An arginine on a beta strand of a bacterial toxin lay beside the CDR3 loop of the nanobody considered here, with a stretch of hydrophobic sheet on one side and an acidic loop nearby. All structures and binding changes below are a model's predictions, and none was seen in an experiment.

The toxin target: MRELHQPARKHYQRDRLDDKAVLHAAEHVLNSRPLDDEDDPRRWLMIGVDPAGRLLEVVSLIFDDGYELIIHAMKARSQHLTDL

The starting nanobody: QVQLQESGGGLVQAGGSLRLSCAASGGTDSFFYMAWFRQAPGKAREFAAGIYDVRNYADYEDSVKGRFTISRDNAKNTMYLQMNSLKPEDTAVYYCAAQEQFSFRSLRREDAYDYWGKGTQVTVSS

In silico complex, binder last:
Amino acid sequence: MRELHQPARKHYQRDRLDDKAVLHAAEHVLNSRPLDDEDDPRRWLMIGVDPAGRLLEVVSLIFDDGYELIIHAMKARSQHLTDL
Amino acid sequence: QVQLQESGGGLVQAGGSLRLSCAASGGTDSFFYMAWFRQAPGKAREFAAGIYDVRNYADYEDSVKGRFTISRDNAKNTMYLQMNSLKPEDTAVYYCAAQEQFSFRSLRREDAYDYWGKGTQVTVSS
């Protein structure tokens, strides 16, 4: 089950992304990596494709029971993955 | 403007318990992630426990795991730390921290947090 965190929705709607685009990208992932160094990381950065073919960066919390919560989304940038 | 206020600190004997509270005011409806950091005398401030605004899912630094329980009440914008089986090594100033804006930084790092309280002293005597 995948849900959208409401503060994340407010943020990406300002970038003219809608819920459908973000959910589609989360289902069509090209690449992913954890954001945390622990043995059981919760936060995952994913690069996915929306219905229009745009690449989106999506960050999700992933729980052991398969529940996923999208906490961040934006249009992907070639250099963006160098943060932290 | 956002303010975080810790309470519940004090002096307790080893093996005892304390419950800390952190009330948030003046800001957003809720924070995505809140945490307790602590600073022992002469040491750097370090992550102790953190909690998401969903599922009460929590993360604990190894030395407190099993003894401390973090929780939150999002309707009251308040976070809690139940501290059991306290040891003299737990003596520190305990700080509440809150994240408002998404950050790619590790949530165990101080620079992932937008707001900080002034701290509350916990002293555990032997």
């Amino acid at each position: 089950m995948r849900e959208l965190h409401q503060p994340a929705r407010k943020h990406y709607q300002r970038d003219r992304l809608d819920d459908k685009a973000v959910l589609h990208a989360a289902e069509h992932v090209l690449n992913s990596r954890p954001l945390d160094d622990e043995d059981d990381p919760r936060r995952w950065l994913m690069i996915g494709v929306d219905p229009a073919g745009r690449l989106l960066e999506v960050v999700s919390l992933i729980f052991d029971d398969g529940y996923e919560l999208i906490i961040h989304a934006m249009k992907a940038r070639s250099q963006h993955l160098t943060d932290l | 403007q956002v303010q975080l206020q810790e309470s519940g600190g004090g002096l307790v004997q080893a093996g005892g318990s304390l419950r800390l509270s952190c009330a948030a005011s003046g800001g957003t409806d809720s924070f995505f992630y809140m945490a307790w950091f602590r600073q022992a005398p002469g040491k750097a401030r370090e992550f102790a426990a953190g909690i998401y605004d969903v599922r009460n899912y929590a993360d604990y630094e190894d030395s407190v795991k099993g003894r401390f329980t973090i929780s939150r009440d999002n309707a009251k914008n308040t976070m809690y730390l139940q501290m059991n089986s306290l040891k003299p090594e737990d003596t520190a100033v305990y700080y509440c921290a809150a994240q408002e804006q998404f950050s790619f930084r590790s949530l165990r790092r101080e620079d992932a947090y937008d707001y900080w309280g002034k701290g509350t002293q916990v002293t555990v005597s032997s």

Numbering is sequential along each chain, and all edits were in the nanobody. Initially, its S103 and R105 made backbone hydrogen bonds to that arginine, target R43. F32 in CDR1 and F102 and F104 in CDR3 covered the sheet, while CDR2 reached target F63, D65 and Y67. This design began as the current lead, against which each trial was compared.

Trial 1 changed F to Y at position 102, S to I at 103 and R to L at 105, and predicted binding was reduced. F102 had rested on target V59, I71 and H72, but tyrosine left that patch, perhaps because its hydroxyl was awkward to bury. I103 lost its hydrogen bond to target R43, while L105 kept one.

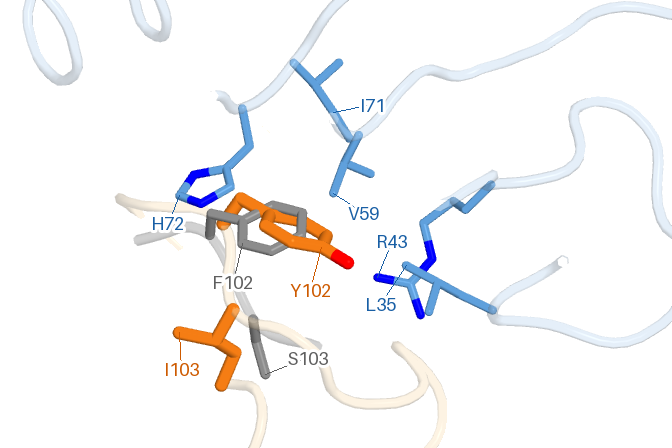
F to Y at 102 and S to I at 103 near target R43, V59 and I71, with old side chains gray, new ones orange and target residues blue. Throughout, dashed lines are the polar contacts of just the one model drawn; a bond that most other predictions lack is treated as absent in the text.

Trial 2, R to F at position 55 with D to S at 59, ranked lower. R55 had lain along target F63 and Y67 and formed a salt bridge with D65; phenylalanine kept only the Y67 contact. S59 removed a negative charge near target E38, evidently without compensating.

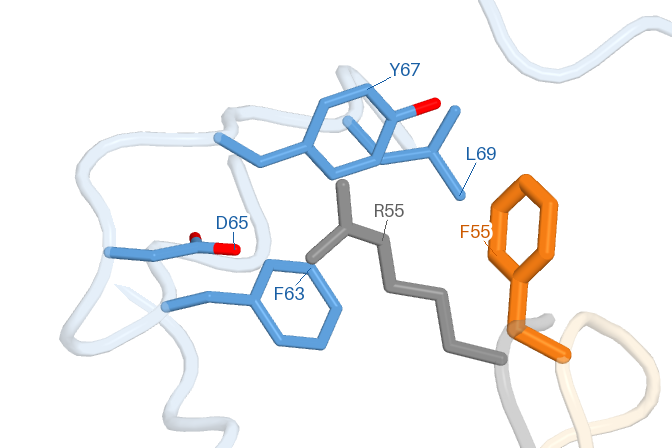
R to F at 55 beside target F63, D65 and Y67.

In trial 3, Y to T at position 57 and S to H at 103 left predicted binding essentially unchanged. Threonine still touched target R42 and F63 without tyrosine's hydrogen bond to R42, suggesting that bond was dispensable. H103 preserved the backbone bond to target R43.

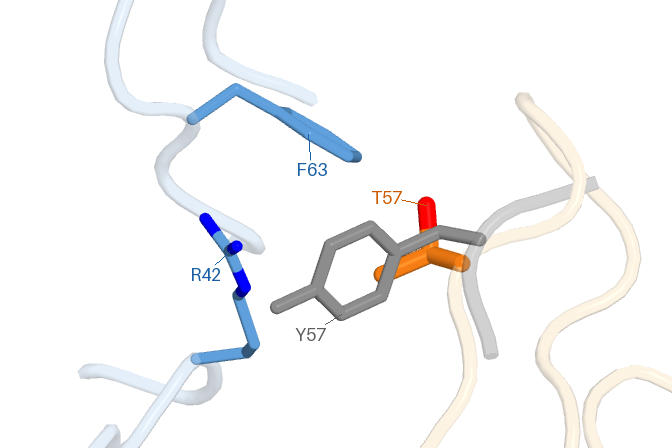
Y to T at 57 near target R42 and F63.

Trial 4 combined D to S at position 53, R to V at 55 and Y to D at 57, which was predicted to diminish binding. D57 gained a salt bridge with target R42, but V55 lost target D65 and Y67, and S53 gave up a hydrogen bond to target H5.

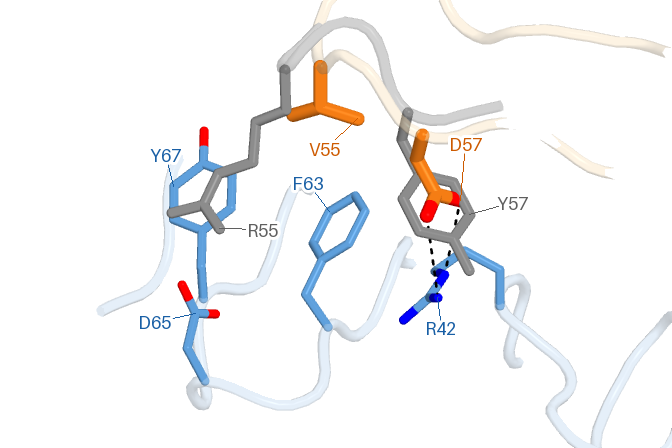
Y to D at 57 and R to V at 55 with target R42, F63, D65 and Y67.

Trial 5 brought Q to I at position 99, R to E at 105 and L to N at 107, and ranked about level. Position 99 had no lasting contact either way, and N107 only grazed target R43, where leucine had packed. The bond from 105 to R43 survived charge reversal, as a backbone interaction can.

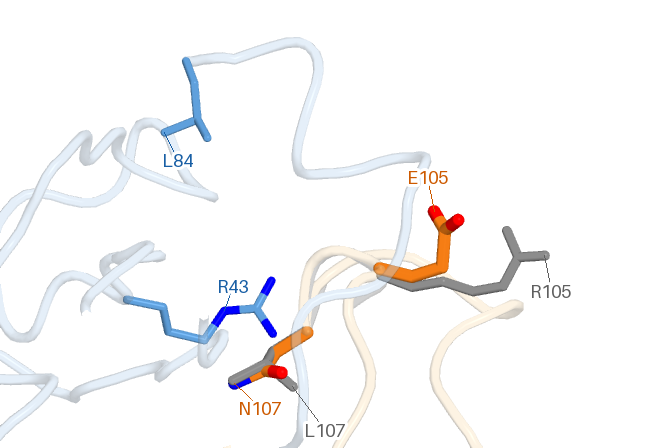
R to E at 105 and L to N at 107 near target R43.

With F to V at position 32, F to W at 102 and L to R at 107, trial 6 reduced predicted binding. The smaller V32 touched target H5 and P7 but no longer covered L61 and I71. W102 retained its contacts. R107 hydrogen-bonded to target D39 but put positive charge beside R43. Lost packing and repulsion were both plausible costs.

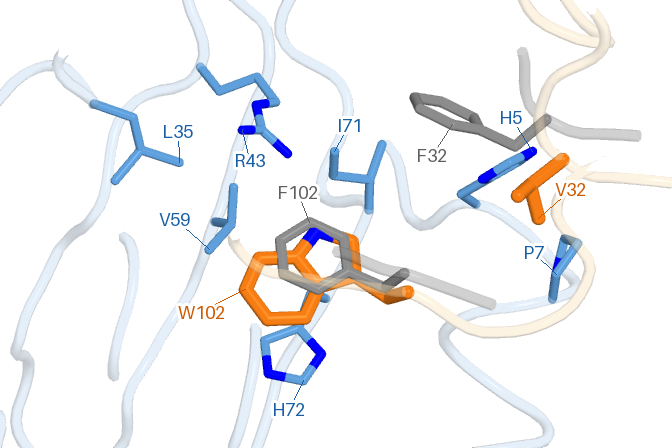
F to W at 102 and F to V at 32 with target H5, P7, V59 and I71.

Trial 7 made D to E at position 53, R to L at 105 and L to N at 107, with little change in predicted binding. E53 still bonded to target H5 and L105 to target R43, while N107 again made only glancing contact. As in trial 5, binder Y57 shifted from target R42 toward D40 and P41.

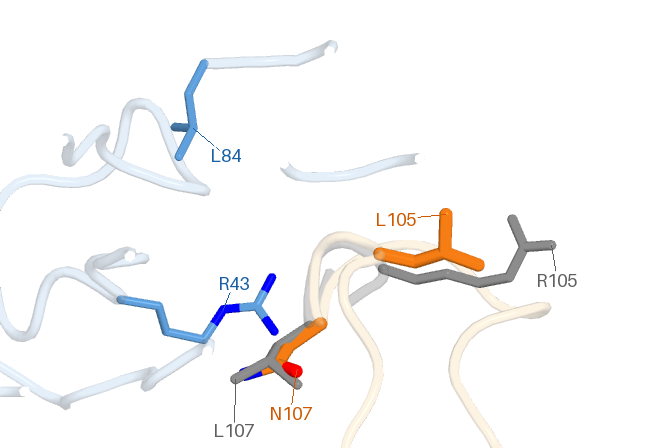
R to L at 105 and L to N at 107 beside target R43.

In trial 8, F to W at position 32, Y to F at 52 and S to L at 106 ranked lower. Tryptophan kept target H5 and I71 but lost L61, possibly through poorer fit. F52 still sat on target L61, and position 106 remained peripheral.

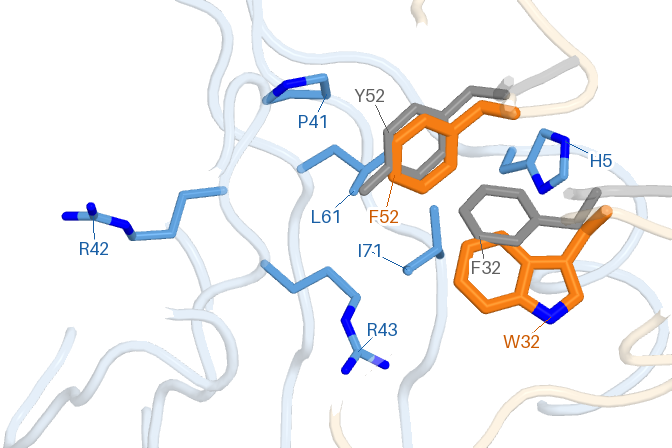
F to W at 32 and Y to F at 52 near target H5, L61 and I71.

Trial 9 introduced F to Y at position 32, R to Q at 55 and S to N at 106, and predicted binding was reduced. Y32 also lost target L61, and N106 merely brushed the acidic loop. Q55 preserved packing on target F63 and Y67 but could not form the D65 salt bridge, hinting that the charge mattered.

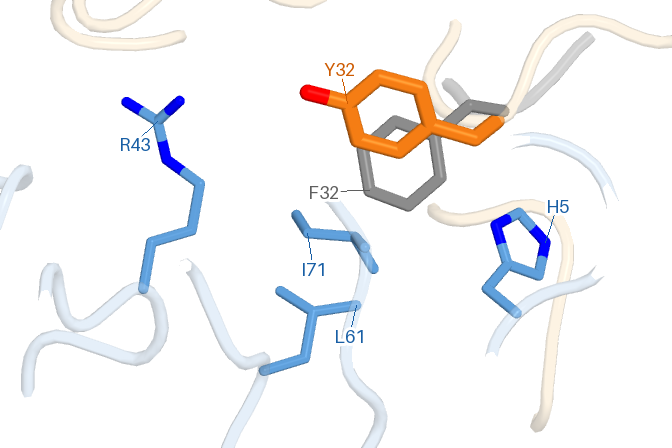
F to Y at 32 with target H5, L61 and I71.

Trial 10, Y to W at position 52, D to G at 53 and R to F at 55, ranked far lower. The model could not place this nanobody reliably, so no new contacts could be read. All three original CDR2 residues had touched the target, and the loss could not be assigned to one.

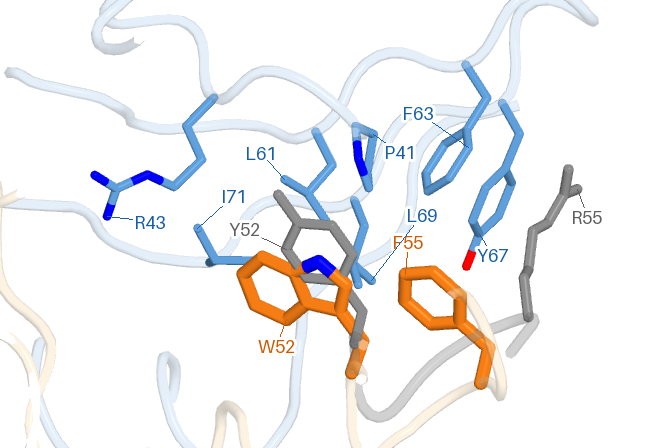
Y to W at 52 and R to F at 55 near target L61, F63 and Y67.

Trial 11 changed Y to K at position 57 and D to I at 59, and predicted binding was improved. Leaving target R42, lysine packed on D40, P41 and F63 and formed a salt bridge with D40. Isoleucine replaced a like-charge encounter with target E38 by packing, and binder Y52 gained target P41. Both edits plausibly suited the acidic loop, and both entered the current lead.

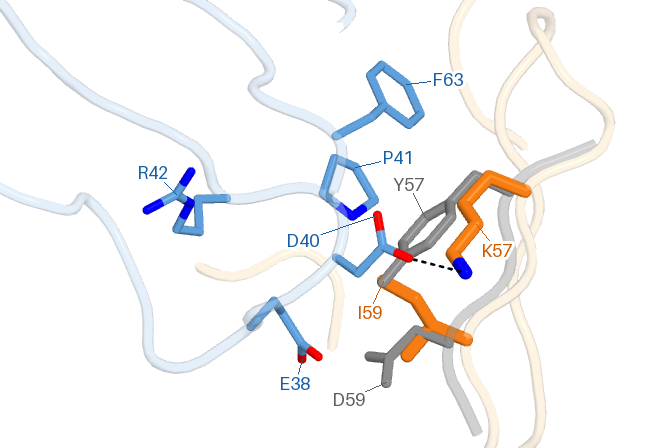
Y to K at 57 and D to I at 59 with target E38, D40, P41 and F63.

In trial 12, Y to V at position 52 and F to L at 102 were predicted to diminish binding. The short valine lost target P41 and scarcely reached L61, and binder D53 lost its bond to target H5. Leucine kept phenylalanine's partners, though perhaps with less surface buried.

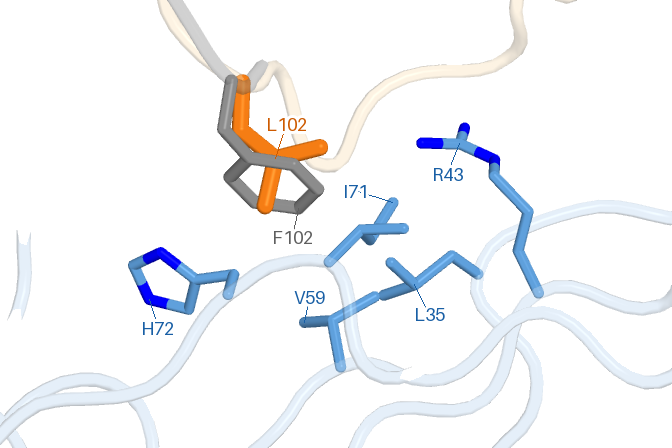
F to L at 102 against target V59, I71 and H72.

Trial 13 paired R to G at position 55 with S to T at 103 and ranked lower. T103 maintained the bond to target R43, so the likelier cause was glycine, which surrendered the salt bridge and nearly all the aromatic contact. Binder I59 also slipped off target E38.

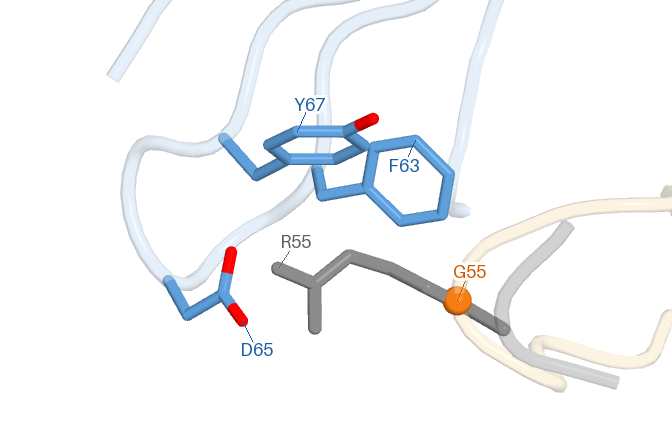
R to G at 55 near target F63, D65 and Y67.

After F to Y at position 32 and S to V at 103 in trial 14, predicted binding was about the same. Y32 held only target I71, V103 kept the backbone bond, and binder F102 picked up target L35. Tyrosine at 32 could therefore be tolerated, which pointed toward position 55 in trial 9.

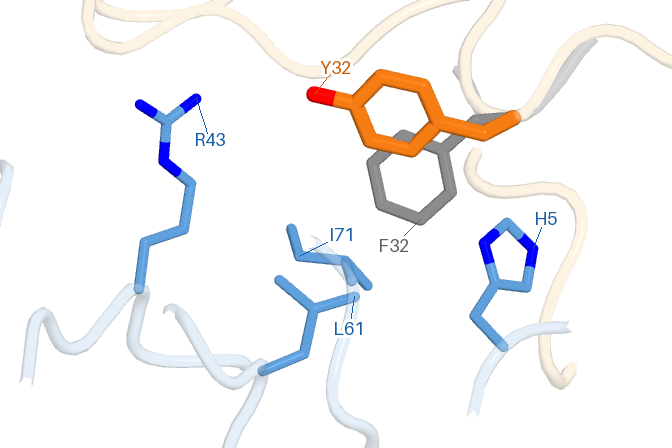
F to Y at 32 beside target H5, L61 and I71.

Trial 15 made R to N at position 55 and K to V at 57, and predicted binding was sharply reduced. N55 made no lasting contact, and V57 kept target P41 and F63 but lost D40. Both CDR2 salt bridges vanished, and binder F32, Y52 and I59 each shed a contact. A new salt bridge from binder R108 to target D39 did not make up for this.

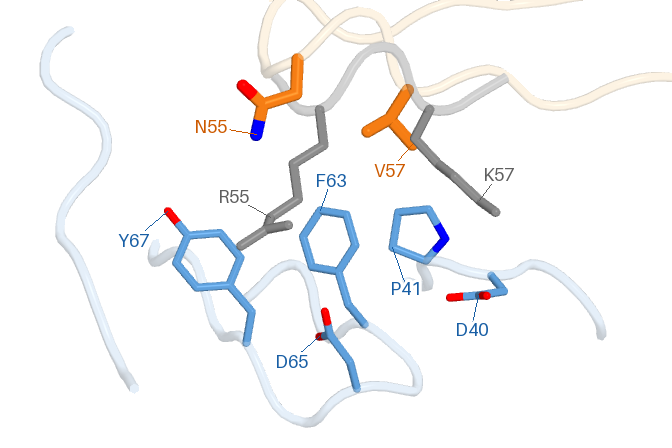
K to V at 57 and R to N at 55 with target D40, F63 and D65.

Trial 16 combined D to H at position 53, Q to Y at 101 and F to W at 104, and was predicted to boost binding. Where glutamine had no steady partner, Y101 reached target P7, A8 and H11 on a helix, and both packed against and hydrogen-bonded to H72. W104 kept target L35, L45 and V59 and added H72 and H80, though it lacked a backbone bond to R43 that F104 made in the current lead. H53 lost target H5. The added aromatic surface probably outweighed these losses, and all three edits were carried forward.

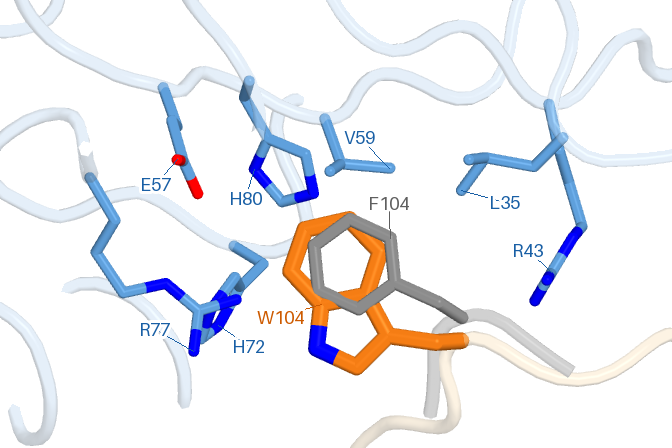
F to W at 104 among target L35, V59, H72 and H80.

Trial 17, H to L at position 53, R to G at 105 and L to N at 107, ranked higher, and its edits were kept. Neither residue at 53 engaged the target, G105 retained the bond to target R43, and N107 largely withdrew from R43. These contacts did not explain the gain.

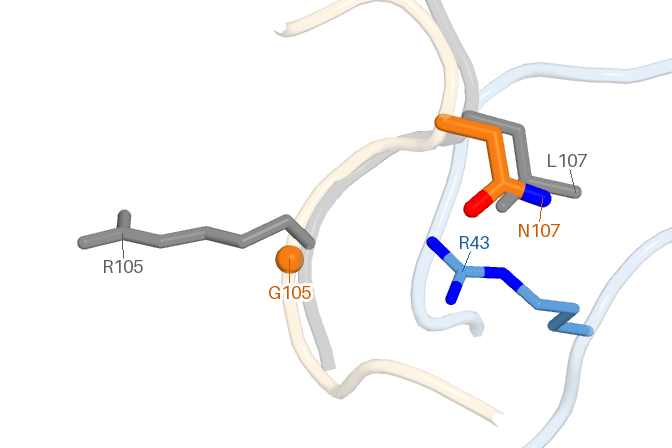
R to G at 105 and L to N at 107 near target R43.

That design was the best overall, ranking far higher than the start with a confidently modelled interface. It carried L53, K57, I59, Y101, W104, G105 and N107.

The final nanobody: QVQLQESGGGLVQAGGSLRLSCAASGGTDSFFYMAWFRQAPGKAREFAAGIYLVRNKAIYEDSVKGRFTISRDNAKNTMYLQMNSLKPEDTAVYYCAAQEYFSWGSNRREDAYDYWGKGTQVTVSS

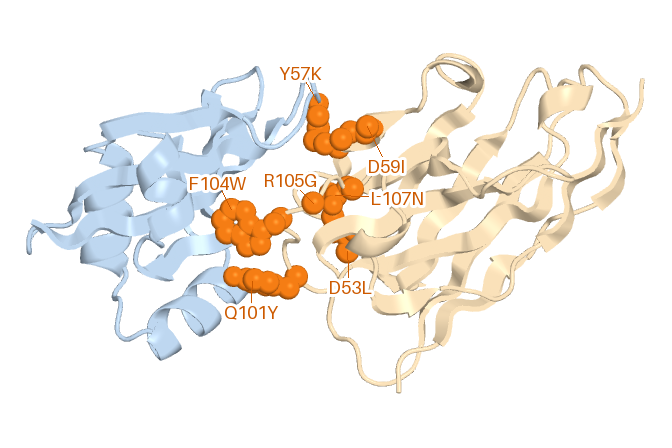
The final complex, with the target pale blue, the nanobody pale orange and side chains that differ from the start as orange spheres.

For this target, the predictions favor an aromatic cover over the sheet: binder F32 and Y52 around target L61, F102 on V59 and I71, and W104 between L35, L45 and H80, with Y101 extending to the neighboring helix. They favor long, positive side chains at binder 55 and 57, facing target D65 and D40, with an uncharged residue at 59 and the original R108 near target E38. Positions 103 and 105 appear to serve mainly through backbone bonds to target R43 and accept varied side chains, while 53 needs no direct contact.

The predictions disfavor replacing R55 or F102, shrinking the aromatics at 32 and 52, and possibly adding positive charge at 107. Since every trial combined edits, these preferences are inferences, with the best supported being R55: every design that replaced it ranked lower.